The target is a DUF1904 domain-containing protein, or possibly one domain of it. The site is mostly helical, with an acidic patch, a basic patch and some hydrophobic surface beside a short loop. The binder is a nanobody.

Target sequence: MPHIVFRGITTEQLKHISKPLVEELAEICECGTDNFTLELPSSTFVFNGEEIEAFPLIEVKWFERGQEIRNRFAKAITTYVMDFGLPEVEVVFTVFTESAYYINGKHCAS

Starting nanobody: DVQLQESGGGLVQAGGSLRLSCAASGSVDDFLAMGWWRQAPGKEREFVARIDDDGYTFLADSVKGRFTISIDSAENTLALQMNRLKPEDTAVYYCFAVKDRAYWGQGTQVTVSS

The two are predicted to dock like this:
């Protein structure tokens, strides 16, 4: 159940890449595309007391699948997002704990 | 500072084949990825295929089994072999390459007649 949070891109940019991106990530994970959630929250970037232009900062929240799959995810996300002409794309991973993830009141550990 | 030039587009009958090429001004080994998007009249650009610097490839579901993407190191070109073409494949095909940013070619027209 990867949950991918995008910052520093527009809604139209995310919509544009979302279909091929999710299809590729689902293939890498050997799962259905319905396992993916893409989110674009409102955000403000601040540096040295000033608002600055956002840069692509993507957080992948998932159940751990190992370094090789993680590398493939990060490269895929990076290549789709770099199409928008931004100089640096950052991808970070946050791992869910199965016993701490609940669906309809039931955790995923069993 | 990267220049991309597509070639190989044209008119072909349904069921036929075409091979697109994309020449790069720098070494193809310097890119993280190269690939193709396409745009039919009145539609948004659509992903077609990508090949990464480690040889991994991904193709859109609509072209899997019909198209093959490859890099020819001897020719320093990206290629897209398009087989069993359908009228739905009619579009302008754009080469792209990713390095420090994305670079795009001017596009080459592919027209598939019924």
């Amino acid at each position: 159940m990867p949950h991918i949070v995008f910052r520093g891109i527009t809604t139209e940019q995310l919509k544009h890449i979302s279909k091929p991106l999710v299809e590729e990530l689902a293939e890498i994970c050997e799962c259905g595309t319905d396992n993916f959630t893409l989110e674009l929250p409102s955000s403000t970037f601040v540096f040295n007391g000033e608002e600055i232009e956002a840069f692509p900062l993507i957080e992948v929240k998932w159940f751990e699948r190992g370094q090789e799959i993680r590398n493939r995810f990060a490269k895929a996300i990076t290549t789709y997002v770099m199409d928008f002409g931004l100089p640096e794309v950052e991808v970070v991973f946050t791992v869910f704990t199965e016993s701490a993830y609940y669906i309809n009141g039931k955790h995923c550990a069993s | 500072d990267v220049q991309l030039q597509e070639s190989g587009g044209g008119l072909v009958q349904a069921g036929g084949s075409l091979r697109l090429s994309c020449a790069a001004s720098g070494s193809v080994d310097d890119f993280l990825a190269m690939g193709w998007w396409r745009q039919a009249p009145g539609k948004e650009r659509e992903f077609v295929a990508r090949i990464d610097d480690d040889g991994y490839t991904f193709l859109a579901d609509s072209v899997k089994g019909r198209f093959t993407i490859s890099i020819d190191s001897a020719e320093n070109t990206l290629a897209l072999q398009m087989n069993r073409l359908k009228p739905e494949d009619t579009a302008v095909y754009y080469c792209f390459a990713v390095k420090d940013r994305a670079y795009w070619g001017q596009g080459t027209q592919v027209t598939v007649s019924s």

Numbering runs sequentially along each chain, without an antibody scheme, and all mutations are in the binder. Every structure and outcome here comes from computation, with nothing measured.

## Design 1: Val98 and Arg101

Val98 to Thr with Arg101 to Ser is predicted to improve binding over the start. In CDR3, Thr98 packs against the target's Met82 as valine did, while Ser101 still grazes Met82 and now also Gly85. Binder Arg50 loses a hydrogen bond to target Thr79, so the contacts don't explain the gain. Both mutations carry forward.

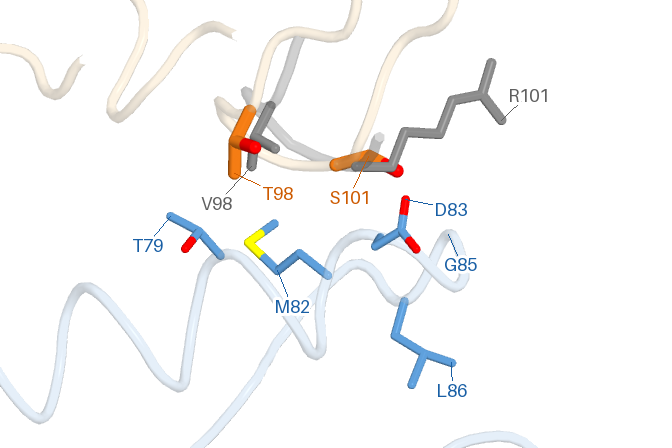
Val98 to Thr and Arg101 to Ser near target Met82 and Gly85, with old side chains gray, new ones orange and target residues blue. Only one of the repeated predictions is pictured each time, with dashes for its possible hydrogen bonds; the discussion ignores those that don't recur across predictions.

## Design 2: Asp52 and Asp54

Asp52 to Gly with Asp54 to Asn makes the binder much less sticky in the model. Both CDR2 aspartates formed salt bridges with target Arg72. The variant has no reliable pose, but removing two negative charges beside a basic patch is a plausible cause.

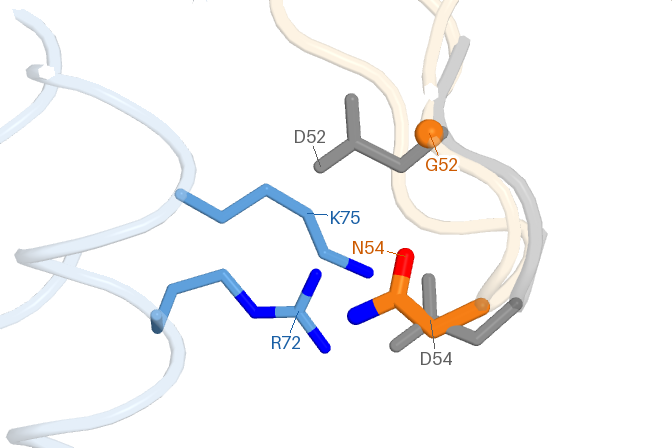
Asp52 to Gly and Asp54 to Asn, overlaid on the earlier pose beside target Arg72 and Lys75.

## Design 3: Asp52 and Phe58

With Asp52 to Glu and Phe58 to Leu, the nanobody is expected to bind far more loosely. The model cannot place it confidently. Glutamate keeps the charge that paired with target Arg72 but reaches farther, and leucine lacks the ring that lay against target Glu23, Glu24 and Glu27. Either could be responsible.

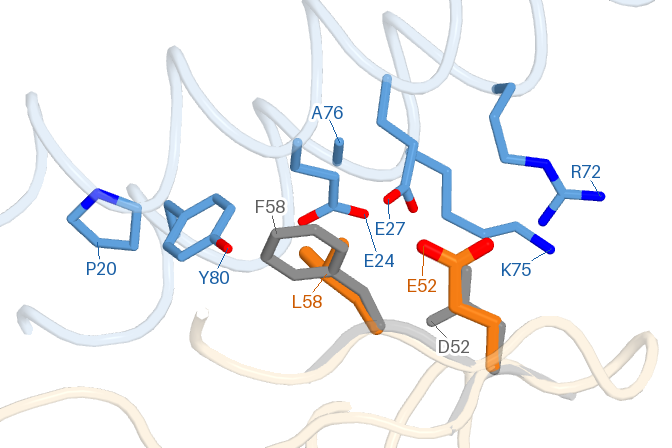
Asp52 to Glu and Phe58 to Leu, overlaid on the earlier pose near target Glu24, Glu27 and Arg72.

## Design 4: Leu32 and Asp52

After Leu32 to Ala and Asp52 to Gly, predicted engagement fades sharply. Leu32 in CDR1 only brushed the target, and alanine touches even less. Gly52 gives up the salt bridge to target Arg72 and the packing on Lys75. The pose shifts, costing framework contacts with target His16 and Pro20, which suggests these side chains help seat the binder.

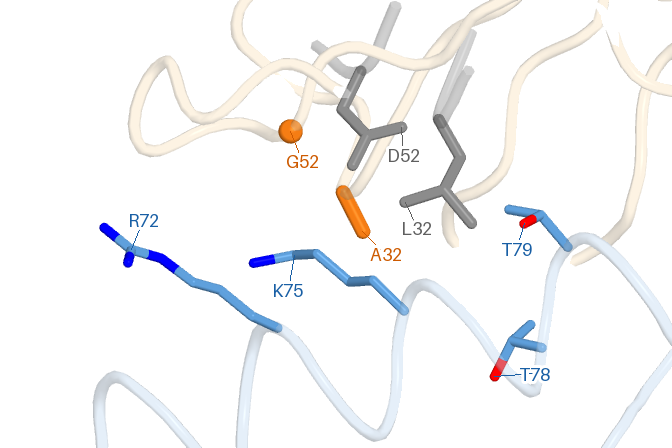
Leu32 to Ala and Asp52 to Gly near target Arg72, Lys75 and Thr79.

## Design 5: Tyr56 and Ser101

Tyr56 to Asp with Ser101 to Thr greatly impairs computed binding. Thr101 gains a hydrogen bond to the target's Gly85 backbone, but Asp56 hardly reaches Arg72, where tyrosine packed. Binder Asp52 and Asp54 lose their Arg72 salt bridges, and Asp52 sits near target Glu24, probably adding repulsion.

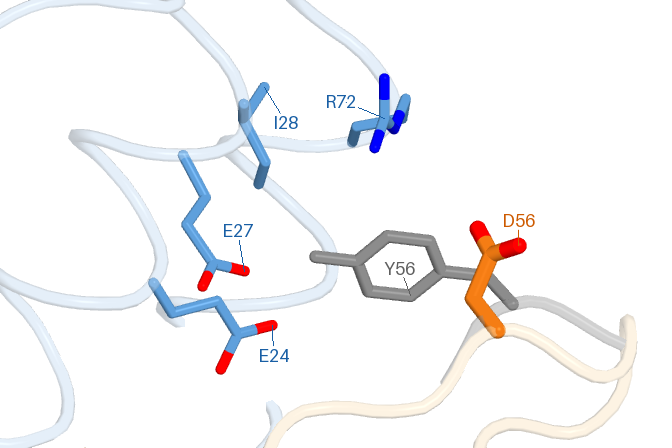
Tyr56 to Asp near target Glu24, Glu27 and Arg72.

## Design 6: Arg50 and Phe58

Arg50 to Asn with Phe58 to Asn leaves the binder far less sticky, by prediction. Both CDR2 asparagines hydrogen-bond to target Glu24, but they replace a salt bridge to it and a ring spanning three glutamates. The bridges to target Arg72 go too. Small neutral amides seem a poor exchange for charge and broad packing.

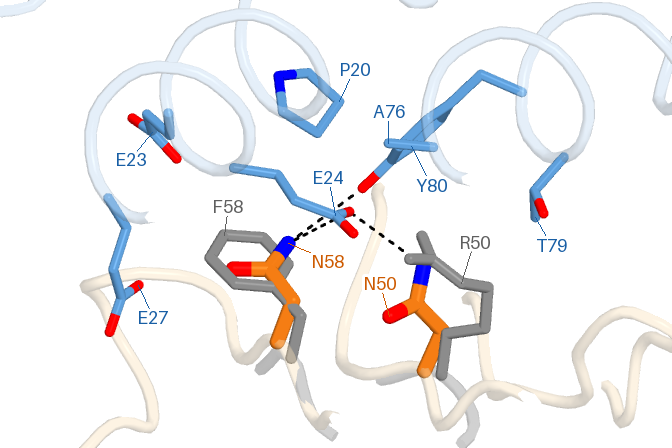
Arg50 to Asn and Phe58 to Asn facing target Glu23, Glu24 and Glu27.

## Design 7: Asp52 and Asp100

The sequence with Asp52 to Glu and Asp100 to Thr is modelled as binding much more loosely. Position 100 in CDR3 still only skims the target. Glu52 keeps its packing on target Lys75 but swaps the Arg72 salt bridge for a close approach to Glu24. The extra methylene apparently carries the charge toward the acidic patch.

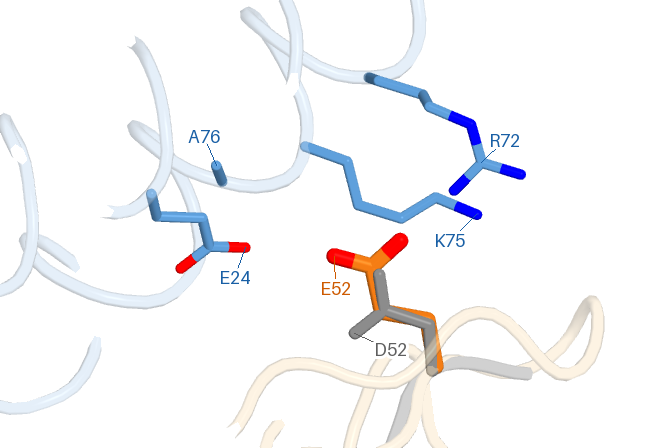
Asp52 to Glu among target Glu24, Arg72 and Lys75.

## Design 8: Arg50 and Lys99

With Arg50 to Lys and Lys99 to Ala, predicted engagement intensifies. Lys50 keeps the salt bridge to target Glu24 and packs on Tyr80 instead of Thr79, while position 99 in CDR3 stays peripheral. Binder Thr98 now packs on Thr79, and Asp52 bridges to target Lys75.

Both Arg72 salt bridges disappear, so they are evidently dispensable in this arrangement. Neither mutation gets sole credit, and the pair joins the best design so far.

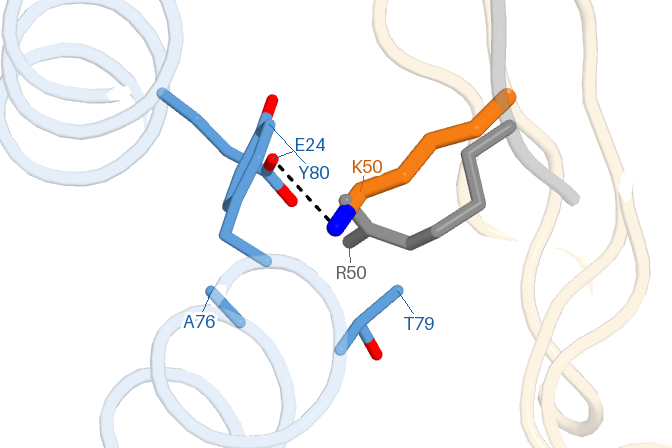
Arg50 to Lys near target Glu24, Thr79 and Tyr80.

## Design 9: Leu32 and Lys50

Leu32 to Gln with Lys50 to Tyr impairs predicted binding. The binder adopts a different pose: Gln32 hydrogen-bonds to target Asp83 instead of packing on Lys75, and Tyr50 leaves Glu24 for His16, Asp83 and Phe84. Losing the charge pair with Glu24 may be what frees it to move.

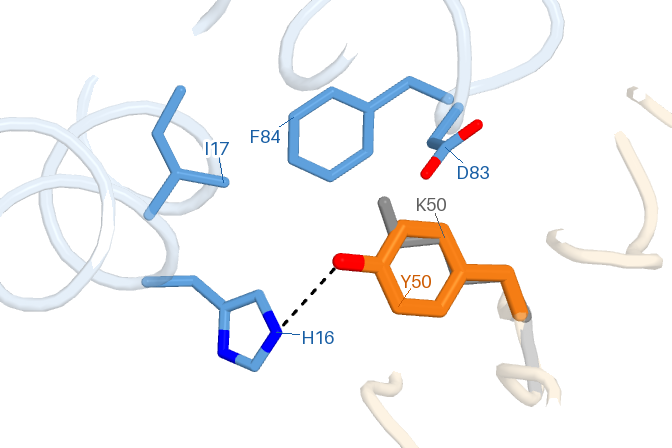
Lys50 to Tyr near target His16, Asp83 and Phe84, with the old binder overlaid on the new pose.

## Design 10: Leu32 and Thr57

Leu32 to Glu with Thr57 to Arg renders the modelled binder much less sticky. Leu32 packed on target Lys75, and Thr57 in CDR2 grazed Glu27. Both new charges look complementary on paper, yet no dependable pose emerges, so the cause is unclear.

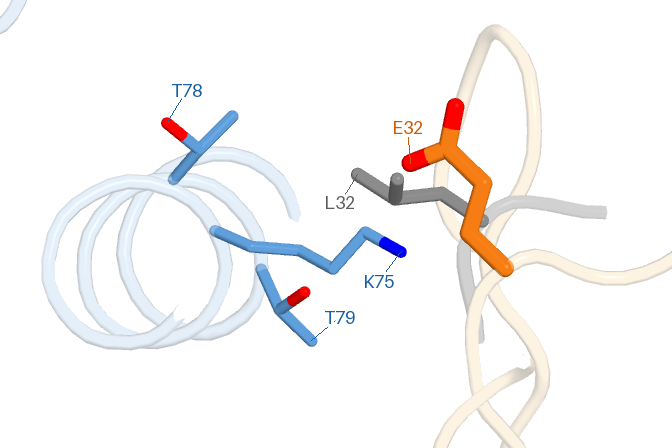
Leu32 to Glu near target Lys75, Thr78 and Thr79.

## Design 11: Asp52 and Phe58

With Asp52 to Tyr and Phe58 to Lys, looser binding is expected. Tyr52 hydrogen-bonds to target Glu24 and packs more widely, and Lys58 forms a salt bridge with Glu27. These gains apparently don't cover the loss of the ring at 58, Asp52's bridge to target Lys75 and Thr98's hydrogen bond to target Asp83.

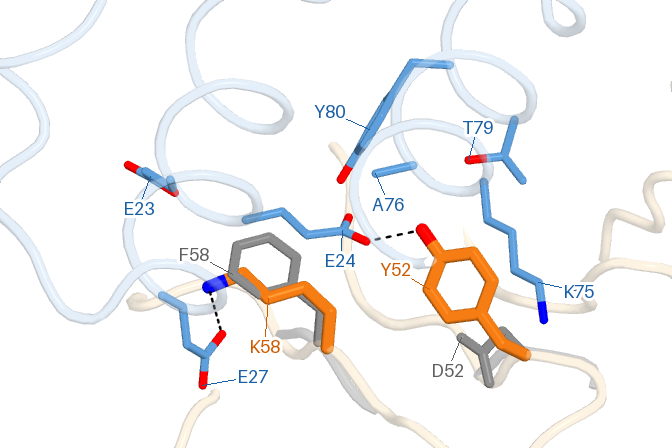
Asp52 to Tyr and Phe58 to Lys near target Glu24, Glu27 and Lys75.

## Design 12: Asp54 and Phe58

After Asp54 to Glu and Phe58 to Asn, computed engagement falls steeply. Glu54 preserves the salt bridge to target Lys75. Asn58 hydrogen-bonds to Glu27 but packs only on Glu24, making the missing ring the likelier cause. Glutamates have nonpolar stems that a flat ring can cover.

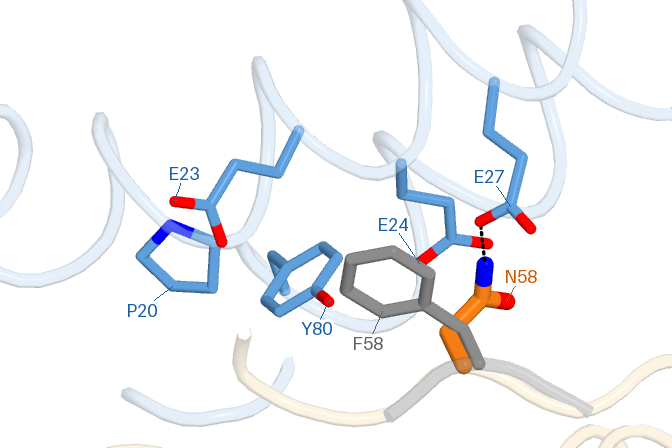
Phe58 to Asn beside target Glu23, Glu24 and Glu27.

## Design 13: Leu32 and Ala99

Leu32 to His with Ala99 to Val is predicted to impair binding badly. His32 gives up leucine's packing on target Lys75, Val99 remains marginal, and binder Thr98 stops packing on target Thr79. Leucine may simply fit the lysine's hydrocarbon stem better.

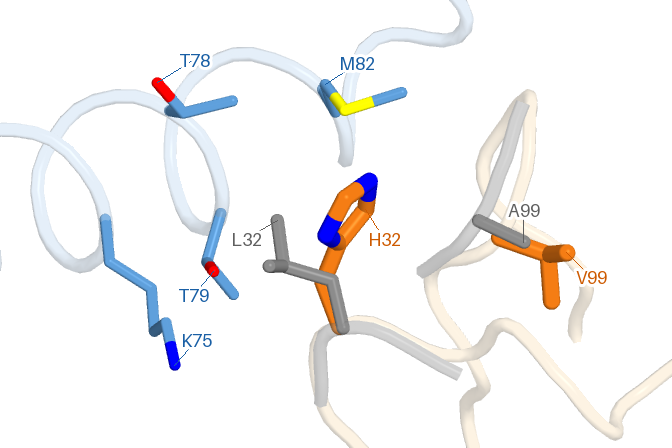
Leu32 to His and Ala99 to Val near target Lys75, Thr79 and Met82.

## Design 14: Phe58 and Phe96

Phe58 to Leu with Phe96 to Tyr makes the binder far less sticky in the calculation, with no trustworthy pose. Phe96 in CDR3 packed on target Asp83, where an added hydroxyl might not fit. Still, every replacement of Phe58 has come with a predicted loss, which points toward that ring.

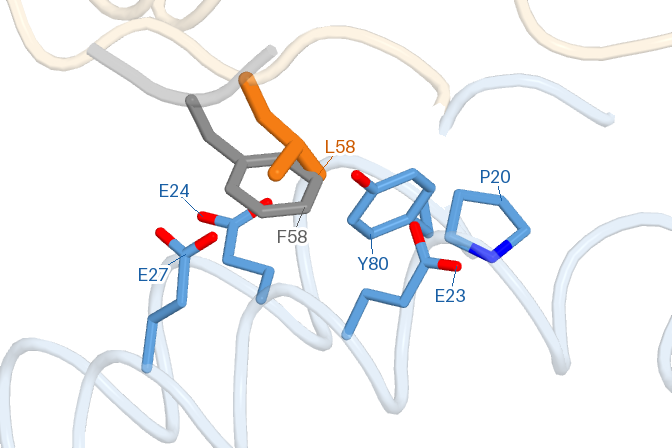
Phe58 to Leu beside target Glu23, Glu24 and Glu27.

## Design 15: Asp100 and Ala102

The sequence with Asp100 to Asn and Ala102 to Gly is predicted to bind more tightly. Asn100 only skims the target's loop. Ala102 packed on target Asp83, whereas Gly102 makes a backbone-to-backbone hydrogen bond with Met82. Binder Ser101 also bonds to the target's Gly85 backbone, and Leu32 and Trp37 gain packing. Glycine's flexibility may let CDR3 settle closer, though the neutralized charge could contribute. Both mutations are kept.

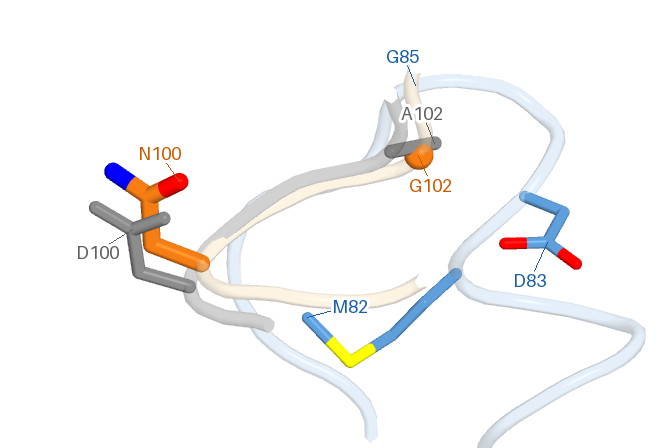
Asp100 to Asn and Ala102 to Gly near target Met82, Asp83 and Gly85.

## Design 16: Lys50 and Thr98

With Lys50 to Asn and Thr98 to Leu, modelled engagement fades markedly. Asn50 loses the salt bridge to target Glu24, and Leu98 still packs on Met82 but cannot hydrogen-bond to Asp83. Binder Trp37 moves off target His16 and Pro20, suggesting these polar links help hold the alignment.

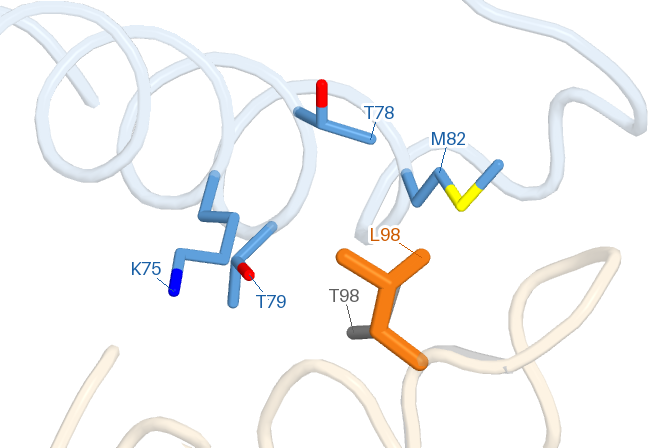
Thr98 to Leu near target Thr78, Thr79 and Met82, with the old binder overlaid on the new pose.

## Design 17: Asp54 and Thr57

Asp54 to Tyr with Thr57 to Leu weakens predicted binding. Leu57 merely grazes target Glu27, as threonine did. Tyr54 cannot keep the salt bridge to target Lys75, and binder Asp52 loses its own, so the thinned acidic cluster is the probable cause.

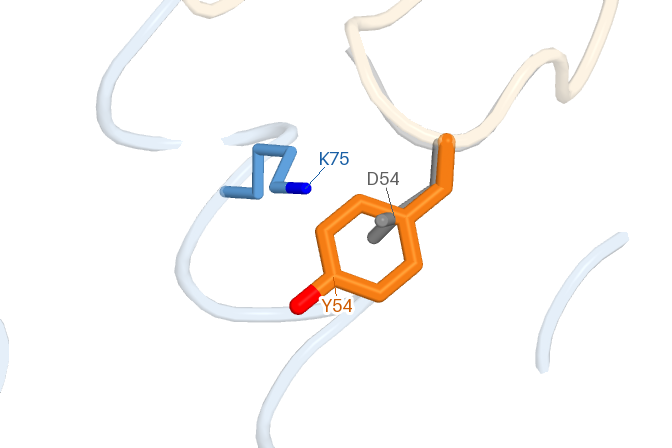
Asp54 to Tyr beside target Lys75.

## What the target wants

The overall best is design 15, carrying Lys50, Thr98, Ala99, Asn100, Ser101 and Gly102. It is predicted to bind far better than the start, with a confidently modelled interface.

Final sequence: DVQLQESGGGLVQAGGSLRLSCAASGSVDDFLAMGWWRQAPGKEREFVAKIDDDGYTFLADSVKGRFTISIDSAENTLALQMNRLKPEDTAVYYCFATANSGYWGQGTQVTVSS

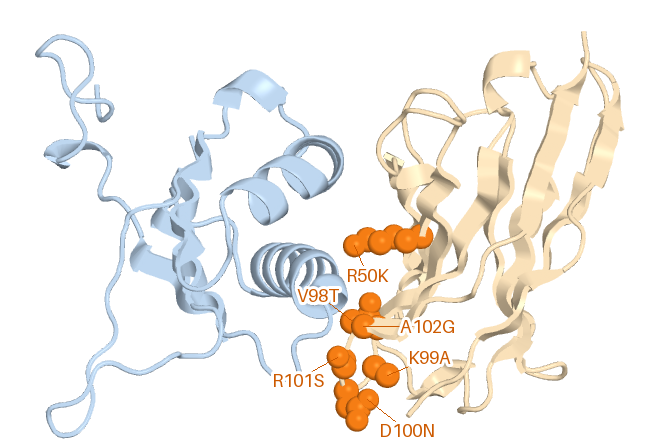
The final complex, with the target pale blue, the binder pale orange and side chains that differ from the start as orange spheres.

Mutations came in pairs, so individual preferences are inferences. In CDR2, the predictions favor a positive charge at 50 for target Glu24, phenylalanine at 58 across the glutamates, aspartates at 52 to 54 around target Lys75, and Tyr56 on Arg72. In CDR1, they favor Leu32 against target Lys75 and Thr78.

In CDR3, they favor threonine at 98, packing on target Thr79 and Met82 while bonding to Asp83, and small residues at 101 and 102 that reach the target's backbone. Framework Trp37 and Phe47, never varied, cover target Pro20 and Tyr80.

The predictions disfavor lengthening or neutralizing Asp52, removing the charge at 50, and trading Leu32 or Phe58 for polar groups, even when a new hydrogen bond or salt bridge appears.